The target was a serine/threonine protein phosphatase from Arthrobacter, or possibly one domain of it.

Target sequence: MVTPLPAQNTFDHLRSSDGEHVGYINLTQDGRFVPFDLLHRQRAEPMDLDEAENLLDELGLRMFTEDWWLIRDGQQEKVLICEIRRDSISVARAMPGTIAKSVDLTETIDLPLPTDRLVQTGQSA

Starting minibinder: PSEAELRQMVLEDFVAAYRRLMRQISDEEVMAILREIAADPDGSLEAEFRREFAEIFLLSLERRAAQ

Predicted complex (target, then binder):
């Protein structure tokens, strides 16, 4: 983890095409801007504001369509993102492919953000 | 509110206003408004934060214009 999302001097970034909340931007003392995604992960070094905005617009909500893995009891378990809140994320075990879009809501797990228990490097074991 | 809380409130209001202006008027017109804010001599803490943010956002727009 490089730098956590600062509590101060951080504002939401809304994607210019549709107004969706796609990340955060932190303003530094030297007049540069640091992009963070919805999981509070820093995505680049400090840069100009328009560059940070463009980076977050390109990332968009793509993370919702990508594979995610929860580290649980020393094992990786494939999960779907159910909801992202400002300071937490809800995930659930992915259902077998026979019921696409279905999740087991009785097994949702809430994690605080940021979290190191949720990874994208989903090389299946 | 604490000074840090006030600063954050001013930042959020400033960014909301900046975003509206950037959609409605030209970069040159936004920069003129930012220069007026940066030059406002009001002694309140809120005004000091607005001057600081105006200077930072001016730097950003000036860099873009120089590209």
């Amino acid at each position: 983890m490089v730098t956590p999302l600062p509590a101060q001097n951080t504002f939401d970034h809304l994607r210019s095409s549709d107004g969706e909340h796609v990340g955060y931007i932190n303003l530094t003392q030297d007049g540069r801007f640091v992009p963070f995604d919805l999981l509070h992960r820093q995505r680049a070094e400090p840069m100009d504001l328009d560059e940070a905005e463009n980076l977050l617009d390109e990332l968009g909500l793509r993370m919702f369509t990508e594979d995610w893995w929860l580290i649980r009891d020393g094992q990786q378990e494939k999960v779907l993102i159910c909801e992202i809140r400002r300071d937490s994320i809800s995930v659930a075990r992915a259902m077998p492919g026979t019921i696409a879009k279905s999740v087991d809501l009785t097994e949702t797990i809430d994690l605080p953000l940021p979290t190191d228990r949720l990874v994208q490097t989903g090389q299946s074991a | 509110p604490s000074e840090a809380e006030l600063r954050q409130m001013v930042l959020e209001d400033f960014v909301a206003a900046y975003r509206r202006l950037m959609r409605q008027i030209s970069d040159e017109e936004v920069m003129a408004i930012l220069r007026e804010i940066a030059a406002d001599p009001d002694g309140s803490l809120e005004a000091e934060f607005r001057r600081e943010f105006a200077e930072i956002f001016l730097l950003s727009l000036e860099r873009r214009a120089a590209q």

All structures and binding changes described here were predicted by computer, not measured.

The first variant changed Arg63 to Leu in the binder's third helix, and it ranked higher than the start. The arginine had formed a salt bridge with target Asp48 and a hydrogen bond to the Gly31 backbone, but it also lay near the target's positive Arg32. Leucine only grazed that area, while binder Phe57 reached target Leu27 and binder Ser60 now hydrogen-bonded to Gly31. Relief of repulsion and better seating of the helix may have outweighed the lost salt bridge. This became the current lead.

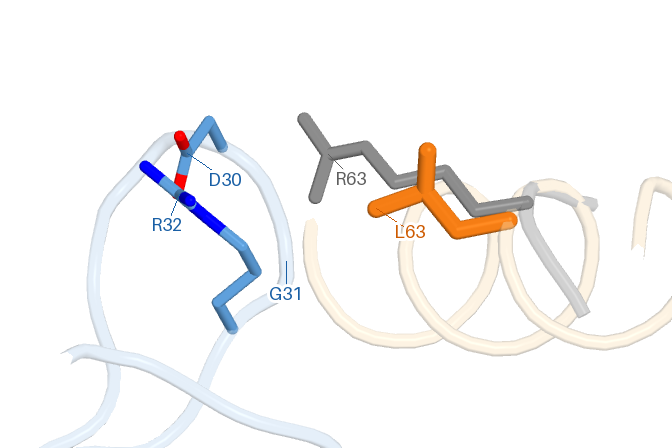
Arg63 to Leu near target Asp30, Gly31 and Arg32, with the old side chain gray, the new one orange and target residues blue. In every panel, a dashed line is a polar contact in that particular model; the text goes by what most predictions agree on, which may be fewer bonds.

Changing Ile56 to Tyr, also in the third helix, was predicted to impair binding severely. Isoleucine had rested against target Leu27 and Gln29, whereas the variant could not be placed reliably. A large ring with a polar tip may have suited that spot poorly.

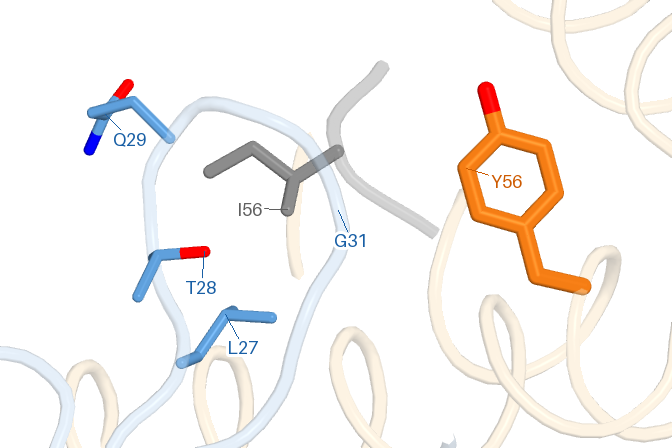
Ile56 to Tyr, overlaid on the earlier pose, with target Leu27, Gln29 and Gly31.

With Leu11 changed to Ala in the first helix, the design was expected to be a much weaker binder. Leucine had lain against target Asn9. Alanine touched target Phe11 instead, and binder Leu59 picked up target Gly31, but a methyl group probably filled too little of the space leucine had occupied.

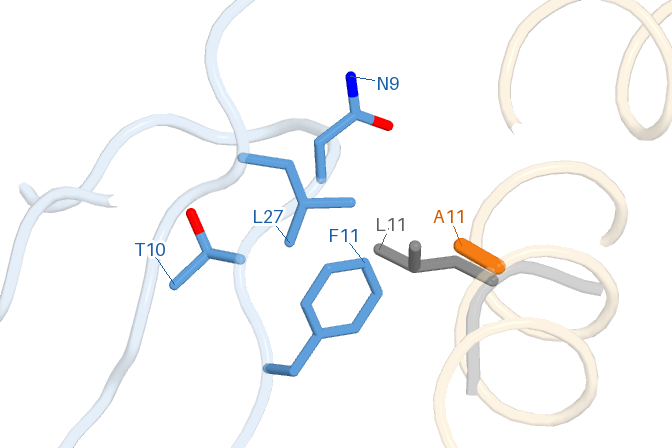
Leu11 to Ala beside target Asn9, Phe11 and Leu27.

Phe53 to Thr, in the third helix, ranked lower. The ring had only brushed target Asn9 and Leu27, but threonine made no lasting contact, and binder Ser60 lost touch with target Phe33. The phenylalanine may have helped support the binding face.

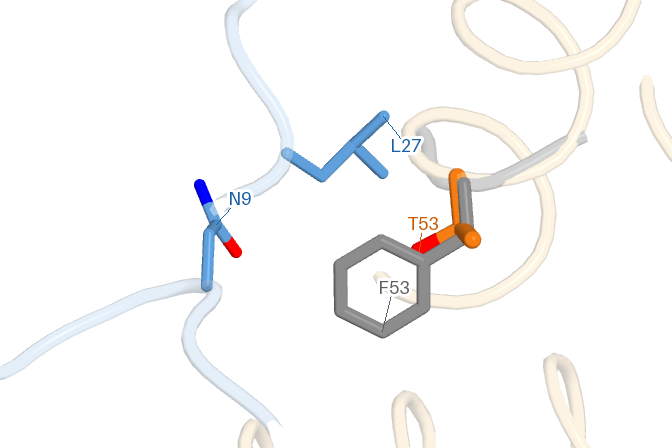
Phe53 to Thr near target Asn9 and Leu27.

The next variant combined Met9 to Arg, Met22 to Arg and Glu55 to Pro, and was predicted to improve binding. None of the old residues had engaged the target steadily, nor did Arg9 or Pro55. Arg22, on the first helix, formed a salt bridge with target Asp50, and binder Leu59 settled against target Gly31. The charge pair was a plausible explanation, though it was never tested alone. All three changes were carried into the current lead.

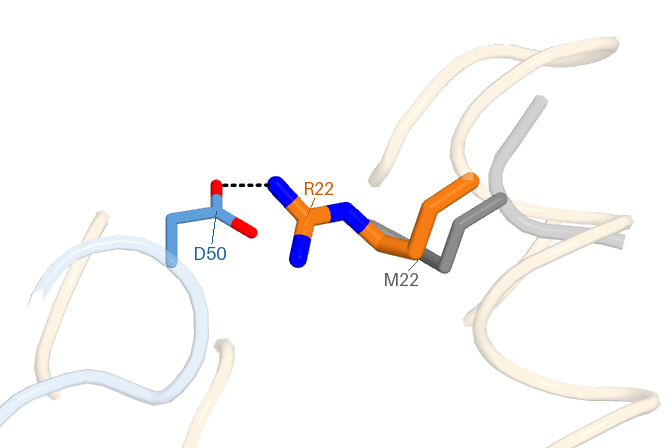
Met22 to Arg with target Asp50.

Leu6 to Val left the ranking about the same. Neither side chain at this first-helix position engaged the target, and losing the contact between binder Leu59 and target Gly31 had no evident cost. The current lead kept Leu6.

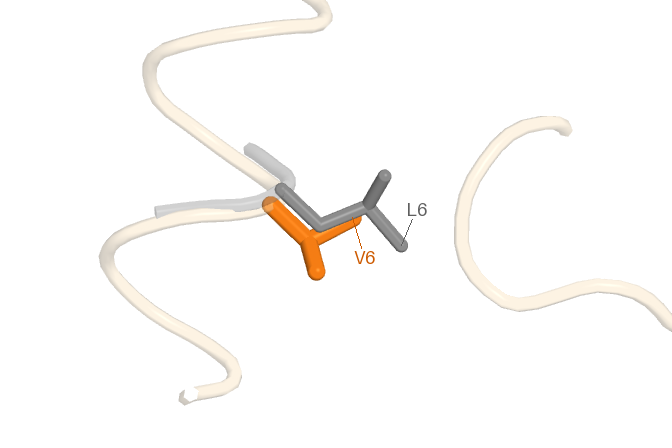
Leu6 to Val, with no target residue close enough to draw.

Leu6 to Val together with Ala32 to Pro and Glu46 to Ala ranked far lower. These positions, one in each helix, had all been out of contact with the target, yet the variant had no dependable binding pose. Since Val6 had been tolerated alone, suspicion fell on the other two changes.

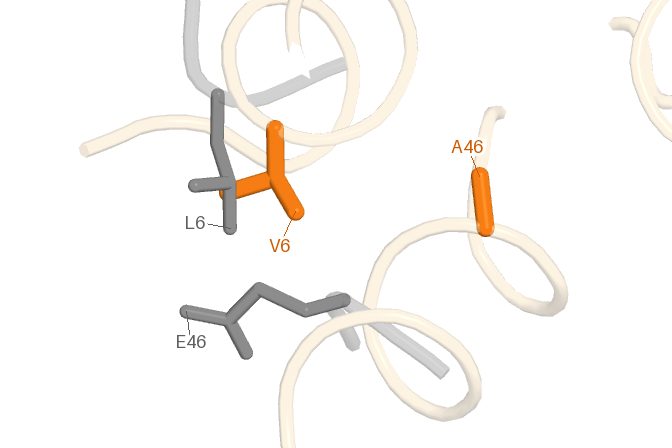
Leu6 to Val and Glu46 to Ala, with no target residue in range.

Replacing Arg19 with Gly in the first helix was expected to give a much weaker binder. The salt bridge to target Glu53 vanished, the binder shifted, and its Leu59 and Arg64 no longer nestled against target Gly31 and Asp48, respectively. The charge pair had probably helped hold the binder in position, and flexible glycine may also have loosened the helix.

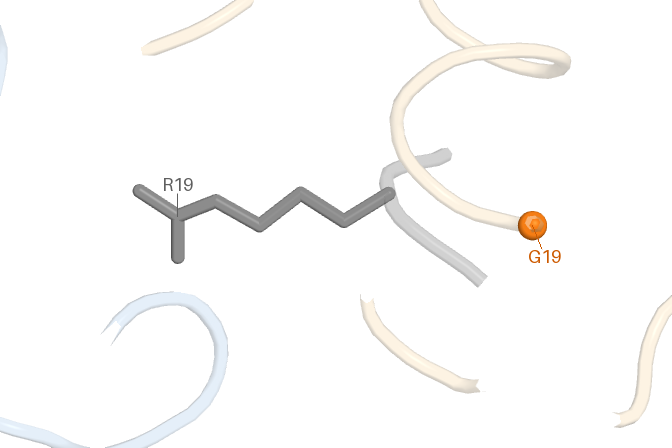
Arg19 to Gly, with the old binder overlaid on the new pose and no target residue in range.

Gln24 to Glu, Glu28 to Ala and Glu48 to Gln together made essentially no difference to predicted binding. These binder positions, spread over the three helices, had no stable target contact before or after, which probably explained the tolerance. The changes were not kept.

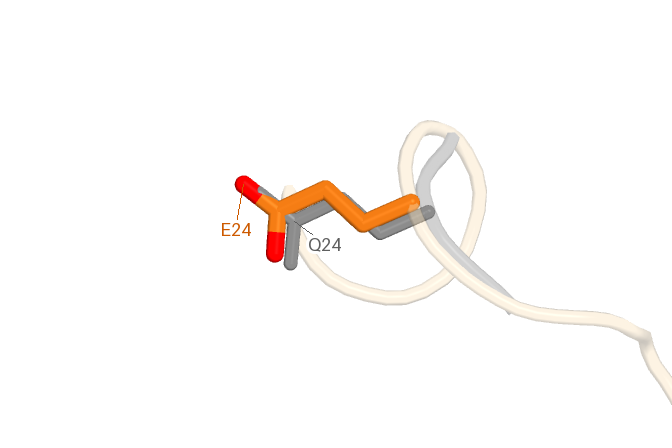
Gln24 to Glu, with no target residue near enough to show.

A variant with Leu11 to Phe, Phe53 to Tyr and Leu59 to Trp ranked lower. The binder's new Phe11 spread across target Asn9, Thr10, Phe11 and Leu27. Tyr53 hydrogen-bonded to target Asn9, and Trp59 to the Asp30 backbone. However, binder Arg7 lost its own bond to Asn9, and binder Phe57 came away from target Phe33. The bulkier residues seemed to gain contacts at the expense of existing ones, though none could be blamed individually.

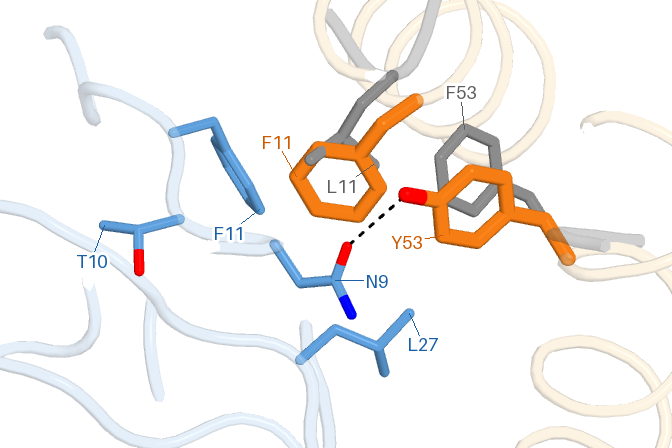
Leu11 to Phe and Phe53 to Tyr with target Asn9, Thr10, Phe11 and Leu27.

Arg7 to Thr, Tyr18 to Met and Ile56 to His were jointly predicted to impair binding greatly. In the current lead, Arg7 had hydrogen-bonded to target Asn9, Tyr18 had leaned on target Leu49, and Ile56 had covered target Leu27 and Gln29. The variant gave no trustworthy pose, so the damage could not be apportioned, although a polar ring at position 56 echoed the tyrosine result.

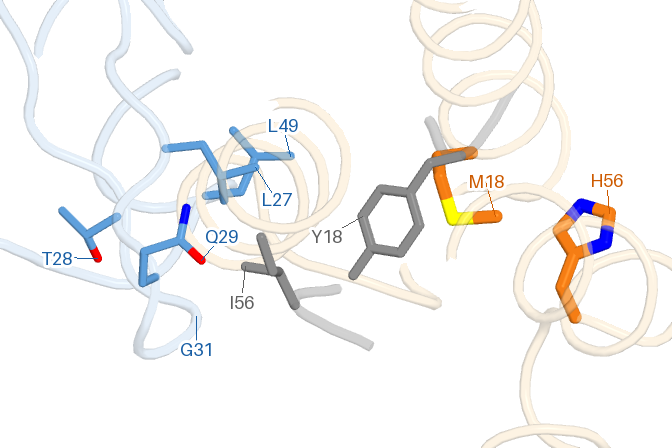
Ile56 to His and Tyr18 to Met, overlaid on the earlier pose, with target Leu27, Gln29 and Leu49.

Glu46 to Ala on its own ranked far lower. This third-helix glutamate had made no persistent target contact, yet without it the binder could not be positioned with confidence. The contacts did not explain this, and a role in the binder's own fold was only a guess.

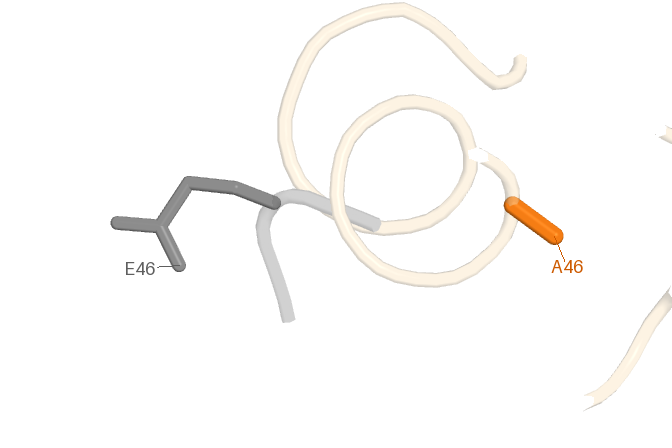
Glu46 to Ala, overlaid on the earlier pose, with no target residue in range.

Combining Leu11 to Glu, Phe57 to Leu and Leu63 to Ile was expected to produce a far weaker binder. Glu11 kept target Phe11 but lost Asn9, Leu57 kept target Leu27 but lost Phe33, and Ile63 stayed as peripheral as leucine. Binder Arg7 and Gln8 lost their hydrogen bonds to target Asn9 and Thr10, while binder Glu12 and Arg19 gained contacts with target Phe11 and Asp12. A charge beside a hydrophobic patch and the loss of an aromatic ring were both plausible costs.

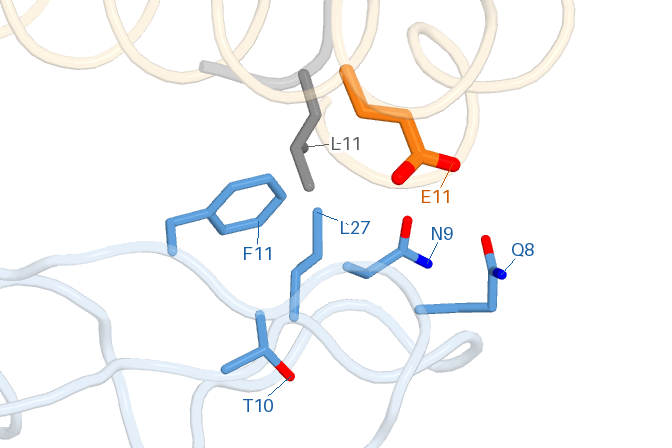
Leu11 to Glu with target Asn9, Phe11 and Leu27.

Val15 to Trp, in the first helix, was predicted to impair binding sharply. Valine had touched only target Phe11, whereas tryptophan also reached Ile25, Phe33 and Leu49. The added hydrophobic contact did not account for the drop, but the large ring may have crowded the middle of the interface.

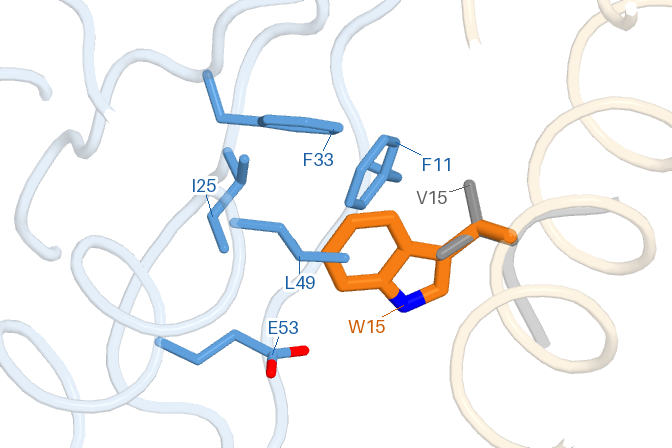
Val15 to Trp among target Phe11, Ile25, Phe33 and Leu49.

The variant carrying Gln8 to Glu, Arg19 to Tyr and Leu59 to Phe ranked much lower. Gln8 had hydrogen-bonded to the target's Thr10 backbone, Arg19 had paired with target Glu53, and Leu59 had sat against target Asp30 and Gly31. No reliable pose emerged. Losing Arg19's charge fitted the glycine result, but glutamate's inability to donate a hydrogen bond could also have mattered.

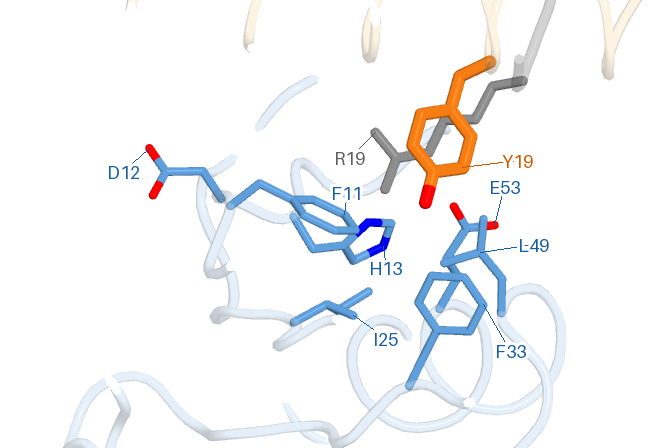
Arg19 to Tyr, overlaid on the earlier pose, with target Phe11, Asp12 and Glu53.

Ile56 to Phe, Ser60 to Asp and Leu63 to Thr, all in the third helix, were together expected to make a much weaker binder. Phe56 retained target Leu27 and Gln29 and added Gly31, while Thr63 merely skimmed target Asp48. Asp60 traded serine's hydrogen bond to target Gly31 for one to the Leu49 backbone and touched Phe33, but brought negative charge near Asp48. Binder Leu59 and Arg64 also lost their snug fit against the target. Repulsion may have contributed, though it was not isolated.

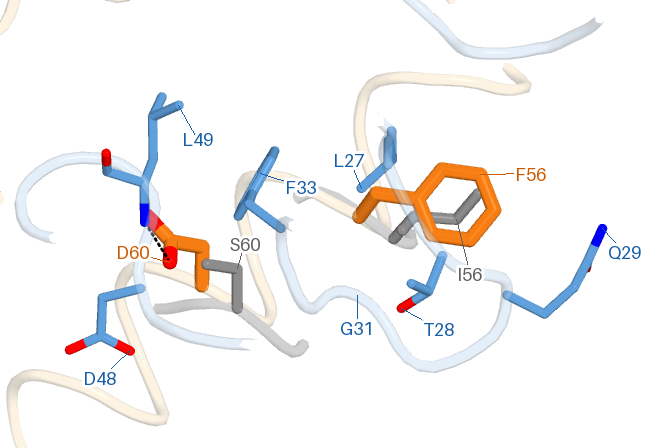
Ile56 to Phe and Ser60 to Asp with target Leu27, Gly31, Phe33, Asp48 and Leu49.

Ala32 to Pro alone, in the second helix, ranked far lower. Neither residue contacted the target, but the pose moved. Binder Ile56 and Phe57 left target Leu27, while binder Tyr18, Met31 and Leu34 found new contacts with target Phe33, Gly31 and Leu27, respectively. Proline, lacking a backbone NH, probably distorted the helix and altered the face presented to the target.

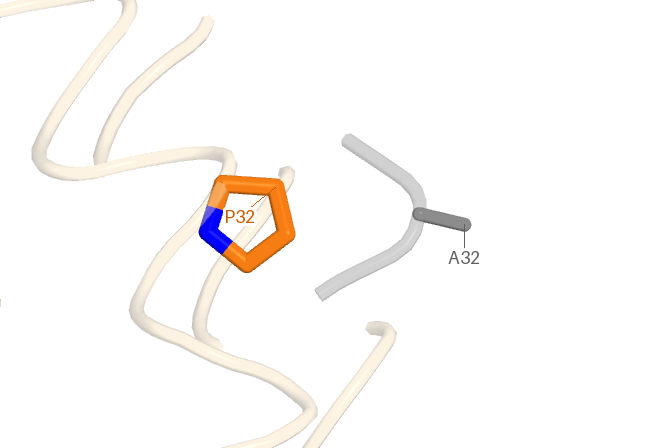
Ala32 to Pro, with the old binder overlaid on the new pose and no target residue in range.

The best design was therefore the one carrying Arg63 to Leu, Met9 to Arg, Met22 to Arg and Glu55 to Pro. It ranked far higher than the start and had a confidently predicted interface.

Final minibinder: PSEAELRQRVLEDFVAAYRRLRRQISDEEVMAILREIAADPDGSLEAEFRREFAPIFLLSLELRAAQ

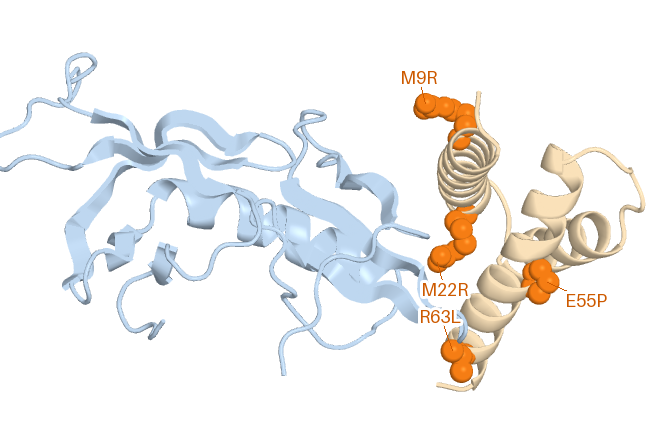
The final complex, with the target pale blue, the binder pale orange and side chains differing from the start as orange spheres.

Overall, the predictions favored well-fitted hydrophobic side chains from the binder's first and third helices: Leu11 and Val15 against target Phe11, Tyr18 against Leu49, Ile56 and Phe57 over Leu27 and Phe33, and Leu59 by Asp30 and Gly31, with Phe53 in support. Around these, the preferred design used binder Arg7, Gln8 and Ser60 as hydrogen-bond partners for target Asn9, Thr10 and Gly31. Binder Arg19, Arg22 and Arg64 supplied positive charge for the acidic patch of target Glu53, Asp50 and Asp48, while neutral Leu63 was favored over arginine near target Arg32.

The predictions argued against large rings at binder positions 15 and 56, shrinking Leu11 or Phe53, and removing Arg19. Less certainly, since they came with other changes, they disfavored acids at positions 8, 11 and 60. They also favored keeping binder Ala32 and Glu46, even though neither touched the target.